Side-chain swaps in a minibinder against Rothia CheA

How does a small protein cover exposed aromatic rings and small aliphatic side chains while accommodating the polar and acidic groups beside them? That was the problem posed by this site on chemotaxis protein CheA from Rothia. All structures and effects of sequence changes were computed predictions, not measurements.

The target, possibly a single domain of the protein, was: MTAENKGFSRRKLLKAGAVGVPTAGLLAFGSTLVTAAPANAISTDGWWGSETSAGFQRFMNAVMGANLVVDGVISSQDAAMQTWCPGIVGGWEWVPYYQATGSPTITYMHKWLGNKATNGKFSPTDIASLQKHYGVSVDGSLDGPSQTIKALQNEINQWV

The starting binder, 88 residues long, was: QSLEEKFVIAAIIIAFQIVEKEKIDLDDDDDYERFKESLYEGTKEQYEFFKESFGGFDEDYAKELLEEAIYEYKNFEDIEELLEYARQ

Predicted structure:
């Protein structure tokens, strides 16, 4: 019996041994069906581009039921926020602060992180909440490359 | 870059936006006072973040940083030049 208690996690990705049967058919998950890079998997390099924006939209749809359009663009954000997030290099629409109306993607980020904001505008407070969520240093900045962005990218890939 | 430097750079971005939107003449005393008020209001979210999350900013210090931003604003031609500087 202990041979099966090989210490292998049952969450081994989706069943590296899962399933209920000896699993013959799909046991080679590592190479064929389950472990093929999901079509929606994103880079995990700590730089936020449009691929990360699309991945985050899918993630909000999966975990928050957000029904976002997955267009890879976080709309209508205050351009001054760029100074707080050098690690963001694409996938955001930056506008003058007086034109920023926010994004439903960020509204769901607020809800996901338990922030009080509801205006769909990204702020250093949201950065700090992300940092607390991932257990990294909390300074309100997404540097490039960012440990915080990398952690988010890795989590997104668990929900593809 | 320090958090104070990020705040100053954000304030310079907002300064460009205010001048363009409100057609500010910085040599006119009334325009200059309106510019400073608009700049304070436009940066309030970043200022309140510091006050609530980390401490260490008070209103007098924030106003000193805004004066620095107004001085430094003149060293840049546009927001793109400033952002290139900020990414270093």
């Amino acid at each position: 019996m202990t041979a099966e208690n090989k210490g292998f996690s049952r969450r081994k990705l989706l069943k590296a041994g899962a399933v209920g049967v000896p699993t013959a058919g799909l046991l080679a998950f590592g190479s064929t069906l389950v472990t093929a890079a999901p079509a929606n998997a994103i880079s995990t390099d700590g730089w936020w581009g449009s691929e990360t924006s699309a991945g985050f939209q899918r993630f909000m749809n999966a975990v928050m039921g957000a029904n976002l359009v997955v267009d890879g663009v976080i709309s209508s954000q205050d351009a001054a926020m760029q100074t707080w997030c050098p690690g963001i290099v694409g996938g955001w629409e930056w506008v003058p602060y007086y034109q920023a109306t926010g994004s439903p993607t960020i509204t769901y980020m607020h809800k996901w992180l338990g922030n009080k904001a509801t205006n769909g505008k990204f702020s250093p407070t949201d950065i700090a909440s992300l940092q607390k969520h991932y257990g990294v240093s909390v300074d309100g900045s997404l540097d490039g490359p960012s440990q915080t962005i990398k952690a988010l990218q890795n989590e997104i890939n668990q929900w593809v | 870059q320090s958090l104070e430097e990020k705040f100053v750079i954000a304030a310079i971005i907002i300064a460009f936006q205010i001048v363009e939107k409100e057609k500010i003449d910085l040599d006119d005393d009334d325009d200059y006072e309106r510019f400073k008020e608009s700049l304070y209001e436009g940066t309030k979210e970043q200022y309140e973040f510091f006050k609530e999350s980390f401490g260490g900013f008070d209103e007098d210090y924030a106003k000193e940083l805004l004066e620095e931003a107004i001085y430094e604003y003149k060293n840049f031609e546009d927001i793109e030049e400033l952002l290139e500087y900020a990414r270093q």

The binder's first helix ran from K6, which formed a salt bridge with target D143, to Q17 and K21, which lay against target Y97 and Y98 respectively. From its second helix, Q46, F49 and F50 gathered around target W84, and from its fourth, L83 rested on target Q82. Each mutant was made from the current lead, the best binder up to that point.

1. Q17R in the first helix, with G42K in the second, was expected to reduce affinity greatly. Q17 had rested on target P96 and Y97 and hydrogen-bonded to the Y97 backbone, while G42 only grazed that tyrosine. The mutant could not be placed reliably on the target. Two long, positive side chains may have been hard to fit near the same ring.

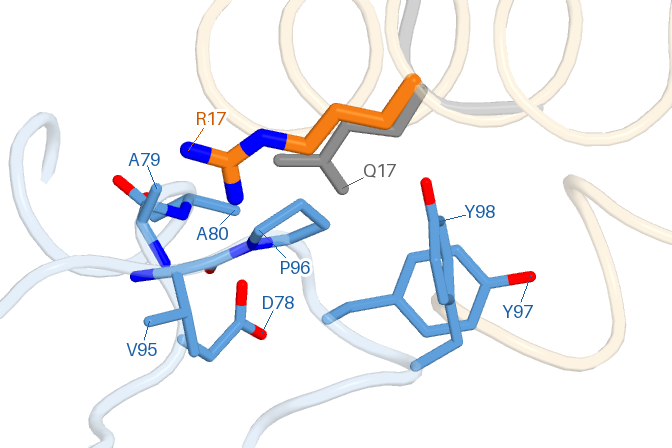
Q17R is overlaid on the earlier pose near target P96, Y97 and Y98, with the old side chain gray, the new one orange and target residues blue. In every panel, a dashed line is a polar contact in that particular model; the description keeps to bonds found in a majority of the models.

2. A mutant combining A10L, K21T, F54D and R87K was predicted to bind far more weakly. Its position on the target was uncertain, leaving only the old contacts to interpret. Binder A10 had sat just short of target A80, T83 and W84, so leucine may have crowded that space. Shortening K21 beside target Y98, or putting a charge at binder loop position 54, could also have contributed.

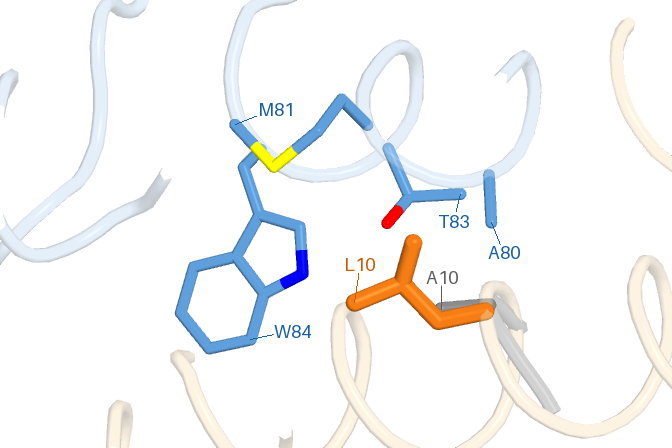
A10L is overlaid on the earlier pose beside target A80, M81, T83 and W84.

3. I9A and K21R, both in the first helix, were expected to enhance affinity, and this mutant became the current lead. Position 9 still touched target T83, and position 21 still met target Y98. Binder A10 settled against target A80, although K6 lost a hydrogen bond to the target's T83 backbone. Arginine's flat, charged tip may have suited the tyrosine ring, but neither swap was tested alone.

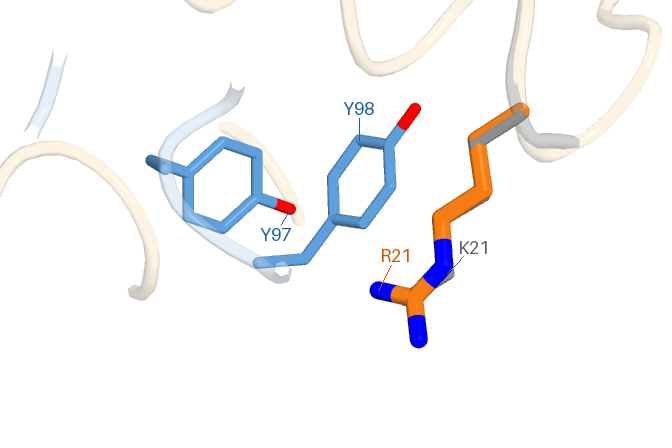
K21R is shown beside target Y97 and Y98.

4. With Q17W and F49Y, the design was expected to be a weaker binder. Tryptophan spread across more of the target but gave up glutamine's hydrogen bond to the Y97 backbone. Binder F49 had nestled among target W84, P124, T125, A128 and G140, whereas tyrosine kept only T125. The broader contact at one position apparently did not repay these losses.

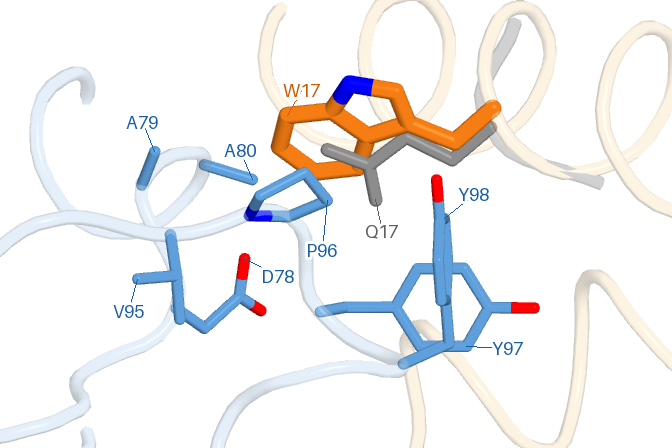
Q17W is shown near target A79, A80, P96, Y97 and Y98, with the old binder overlaid on the new pose.

5. L3Y and R21I, at opposite ends of the first helix, gave a mutant that was inferior by the score. Leucine had leaned on target W84, which tyrosine hardly reached. Isoleucine still met target Y98, but had no positive charge to attract the ring. Either change could have accounted for the decline.

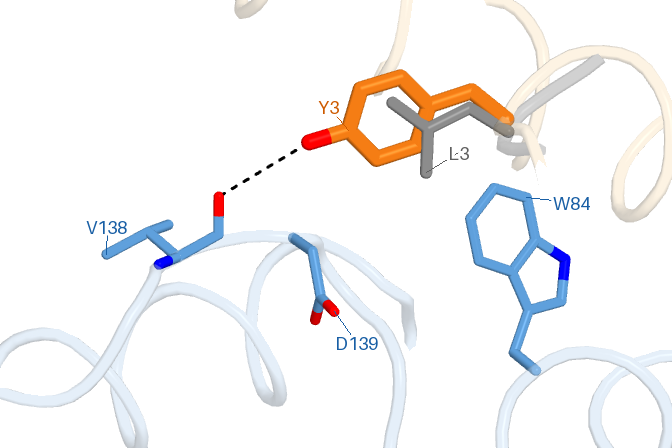
L3Y is shown with target W84, V138 and D139.

6. Pairing R21T with F49V was predicted to weaken binding sharply. Threonine traded arginine's packing against target Y98 for a hydrogen bond. Valine, probably too small for the space phenylalanine had filled, retained only target P124. Elsewhere, binder Q17 stopped resting on target Y97, and binder E45 lost a hydrogen bond to target N119.

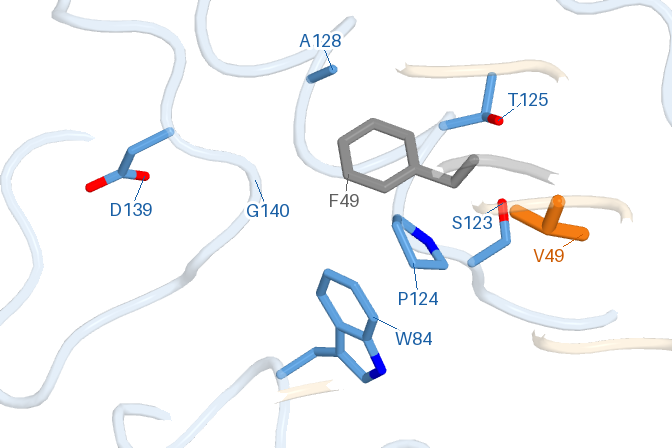
F49V is shown among target W84, P124, T125, A128 and G140.

7. The mutant carrying A9L and E72Q was predicted to bind more tightly and became the current lead. Leucine touched target T83, as alanine had, while position 72 in the third helix had no lasting target contact before or after. Isoleucine had also reached T83 in the starting binder, so neither the contacts nor side-chain size explained the gain.

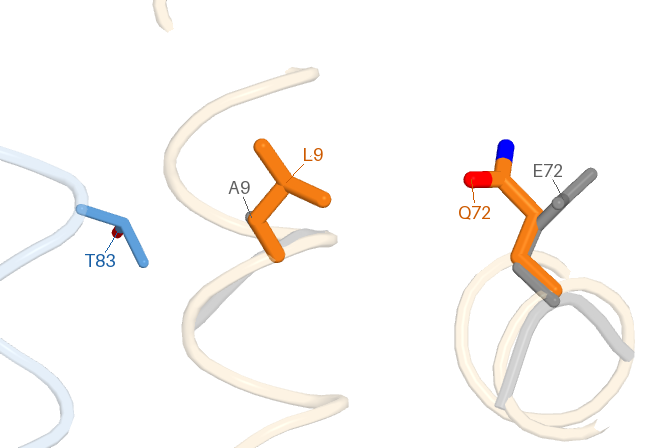
A9L and E72Q are shown with target T83.

8. R21M with L83D was expected to make a much weaker binder. Methionine stayed against target Y98, though without arginine's charge. In the fourth helix, the short, charged aspartate lost leucine's hold on target Q82. Binder E45 regained its hydrogen bond to target N119 and was no longer close to the like-charged target D78, but that apparently fell short of compensating.

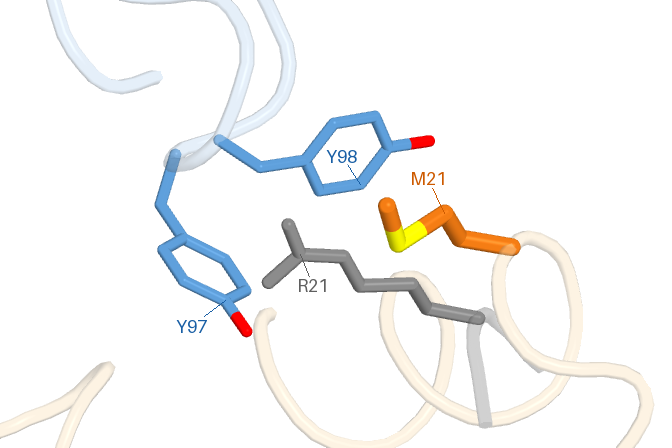
R21M is shown next to target Y97 and Y98.

9. K6R, R21Q, Y61M and L83E together were far inferior by the score. Arginine at position 6 kept the salt bridge to target D143 and reached P86, but lacked lysine's hydrogen bond to S141. Binder Q21 still met target Y98, E83 only brushed target Q82, and position 61 stayed off the interface. As in the previous mutant, an acid at 83 came with a neutral residue at 21, so their effects could not be separated.

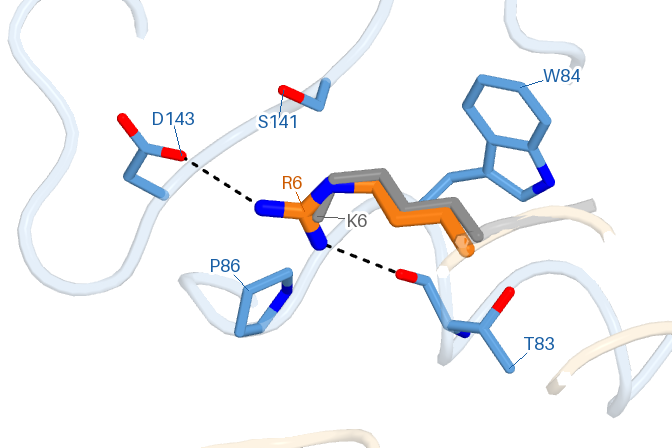
K6R is shown among target T83, W84, P86, S141 and D143.

10. The swaps L3F, F7R, I14V and L83Y were expected to reduce affinity steeply. Binder F3 and R7 both pressed on target W84, but the shorter V14 lost target A80, and Y83 met target A79 in place of Q82. Binder A10 also left target A80, and K6's contacts shifted. Together these changes suggested that the first helix sat less snugly.

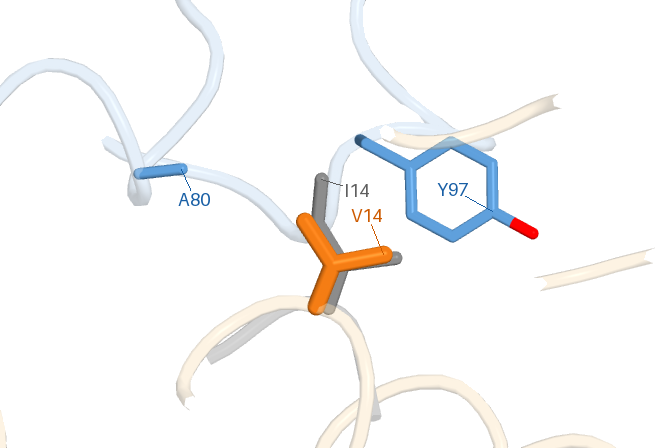
I14V is shown with target A80 and Y97, with the old binder overlaid on the new pose.

11. A mutant with I12L, Q17D, R21N and Q46M was predicted to bind much more weakly. Binder D17 hydrogen-bonded to the backbone of target Y97 and Y98, N21 stayed on Y98, and M46 reached target A80 and M81 as well as W84. Position 12 remained outside the interface. These richer contacts did not explain the result, though partly burying an acid or giving up arginine may have been costly.

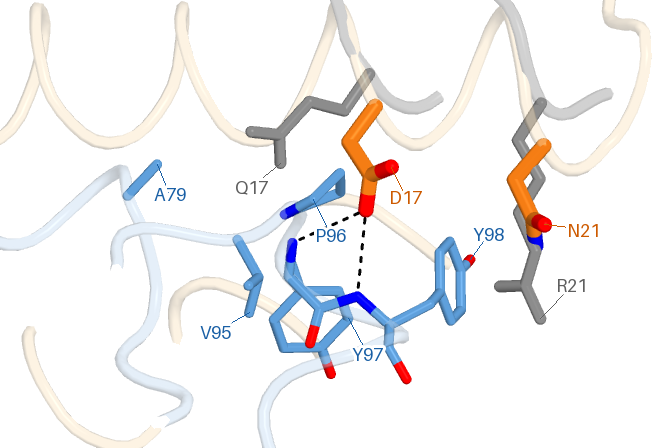
Q17D and R21N are shown beside target P96, Y97 and Y98.

12. The single swap F50L, in the second helix, was expected to enhance affinity and was carried into the current lead. Both side chains lay against target W84, and binder E45 no longer sat close to the negative target D78. Here the gain belonged to one swap. The smaller leucine may have let the helix settle more comfortably against the tryptophan.

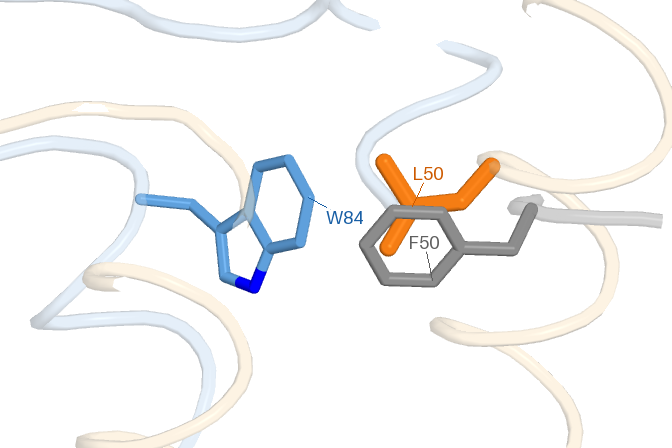
F50L is shown against target W84.

13. Q46V and L50M, a helical turn apart, were expected to yield a weaker binder. In the current lead, Q46 hydrogen-bonded to target W84 and lay against both it and P124, whereas valine made no lasting contact. Methionine at 50 still touched target W84. Lost reach at 46 was the more visible explanation, although methionine may have shared the cost.

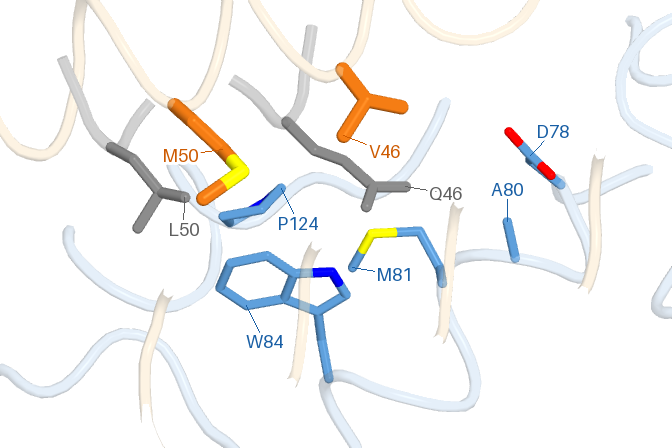
Q46V and L50M are shown near target A80, M81, W84 and P124.

14. S38D, E45D, Q46M and K51I, all in the second helix, gave a mutant that was superior by the score and became the current lead. Methionine gave up the hydrogen bond to target W84 but covered A80, M81, W84 and P124, and binder F7 closed onto W84. The other swapped positions made little or no contact, so M46 was the likeliest contributor, though it was never isolated. Its presence in mutant 11 showed how much an outcome could depend on accompanying swaps.

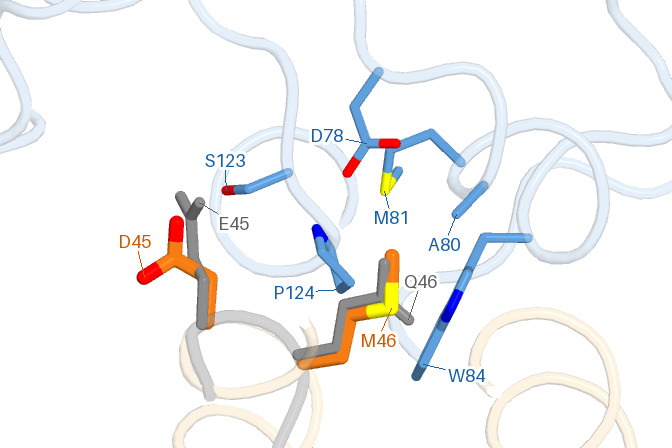
Q46M and E45D are shown with target A80, M81, W84, S123 and P124.

15. Introducing tyrosines through K6Y and Q17Y was predicted to make binding far weaker. Lysine had supplied a salt bridge to target D143 and a hydrogen bond to S141, and glutamine had bonded to the target's Y97 backbone. No dependable model of the complex emerged. The bulky rings probably could not reproduce those polar links.

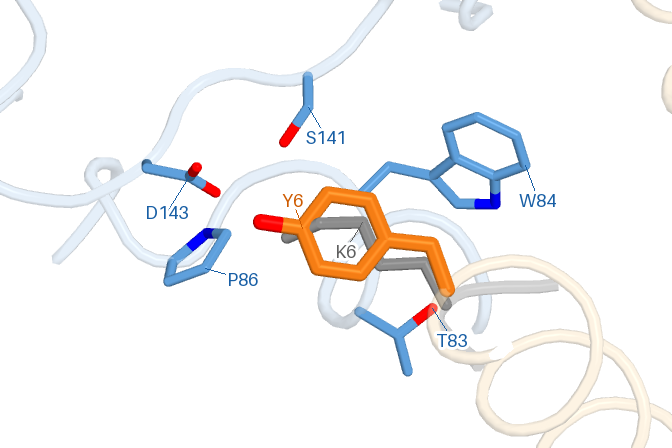
K6Y is overlaid on the earlier pose near target T83, W84, S141 and D143.

16. E59D, in the third helix, was expected to leave affinity essentially unchanged, and the current lead was retained. Neither side chain made a lasting contact with the target, so shortening this acid while preserving its charge probably mattered little to the interface.

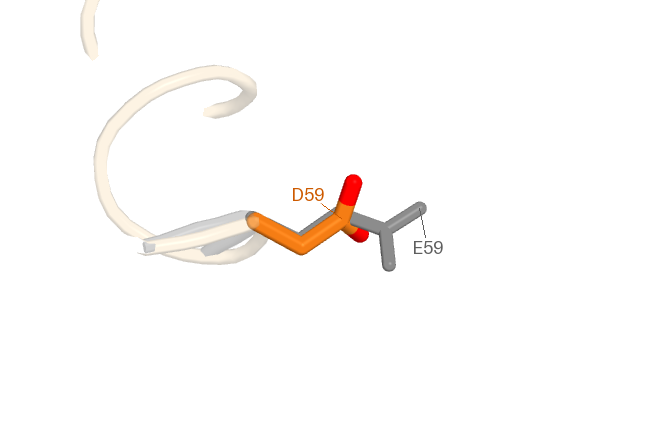
E59D is shown with no target residue near enough to draw.

The best design was mutant 14, which was predicted to bind far more tightly than the start, with a confidently modelled interface. Relative to the starting binder, it carried I9L, K21R, S38D, E45D, Q46M, F50L, K51I and E72Q.

Its sequence was: QSLEEKFVLAAIIIAFQIVEREKIDLDDDDDYERFKEDLYEGTKDMYEFLIESFGGFDEDYAKELLEEAIYQYKNFEDIEELLEYARQ

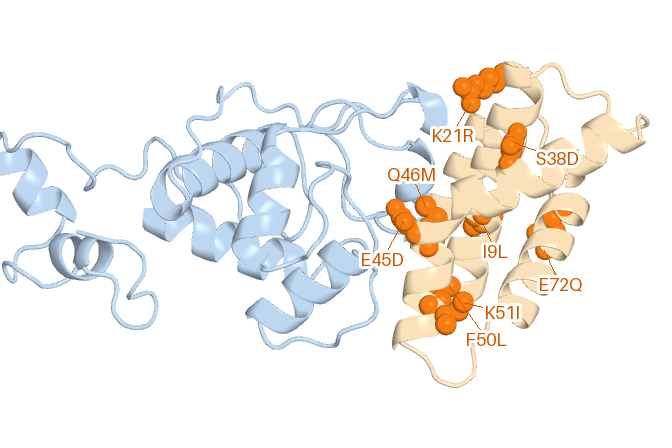
The final complex is shown with the target pale blue, the binder pale orange and the side chains that differ from the start as orange spheres.

So what did this target want from a binder? The predictions favored fitted, nonpolar cover around target W84: a long methionine at binder position 46, phenylalanine at 49 and leucine at 50, joined by F7. Along the first helix, they favored aliphatic side chains at 9, 13, 14 and 18 and a small alanine at 10, facing target T83, A80 and Y97. Around this core, they favored lysine at 6 for target S141 and D143, glutamine at 17 for the target's Y97 backbone, arginine at 21 against target Y98, and leucine at 83 against target Q82.

The predictions went against mutants that replaced binder K6, Q17 or R21, enlarged A10, put valine at 14, 46 or 49, added a hydroxyl to F49, or placed an acid at 83. Those swaps all came in combinations, so each was a reason for caution rather than a rule established on its own.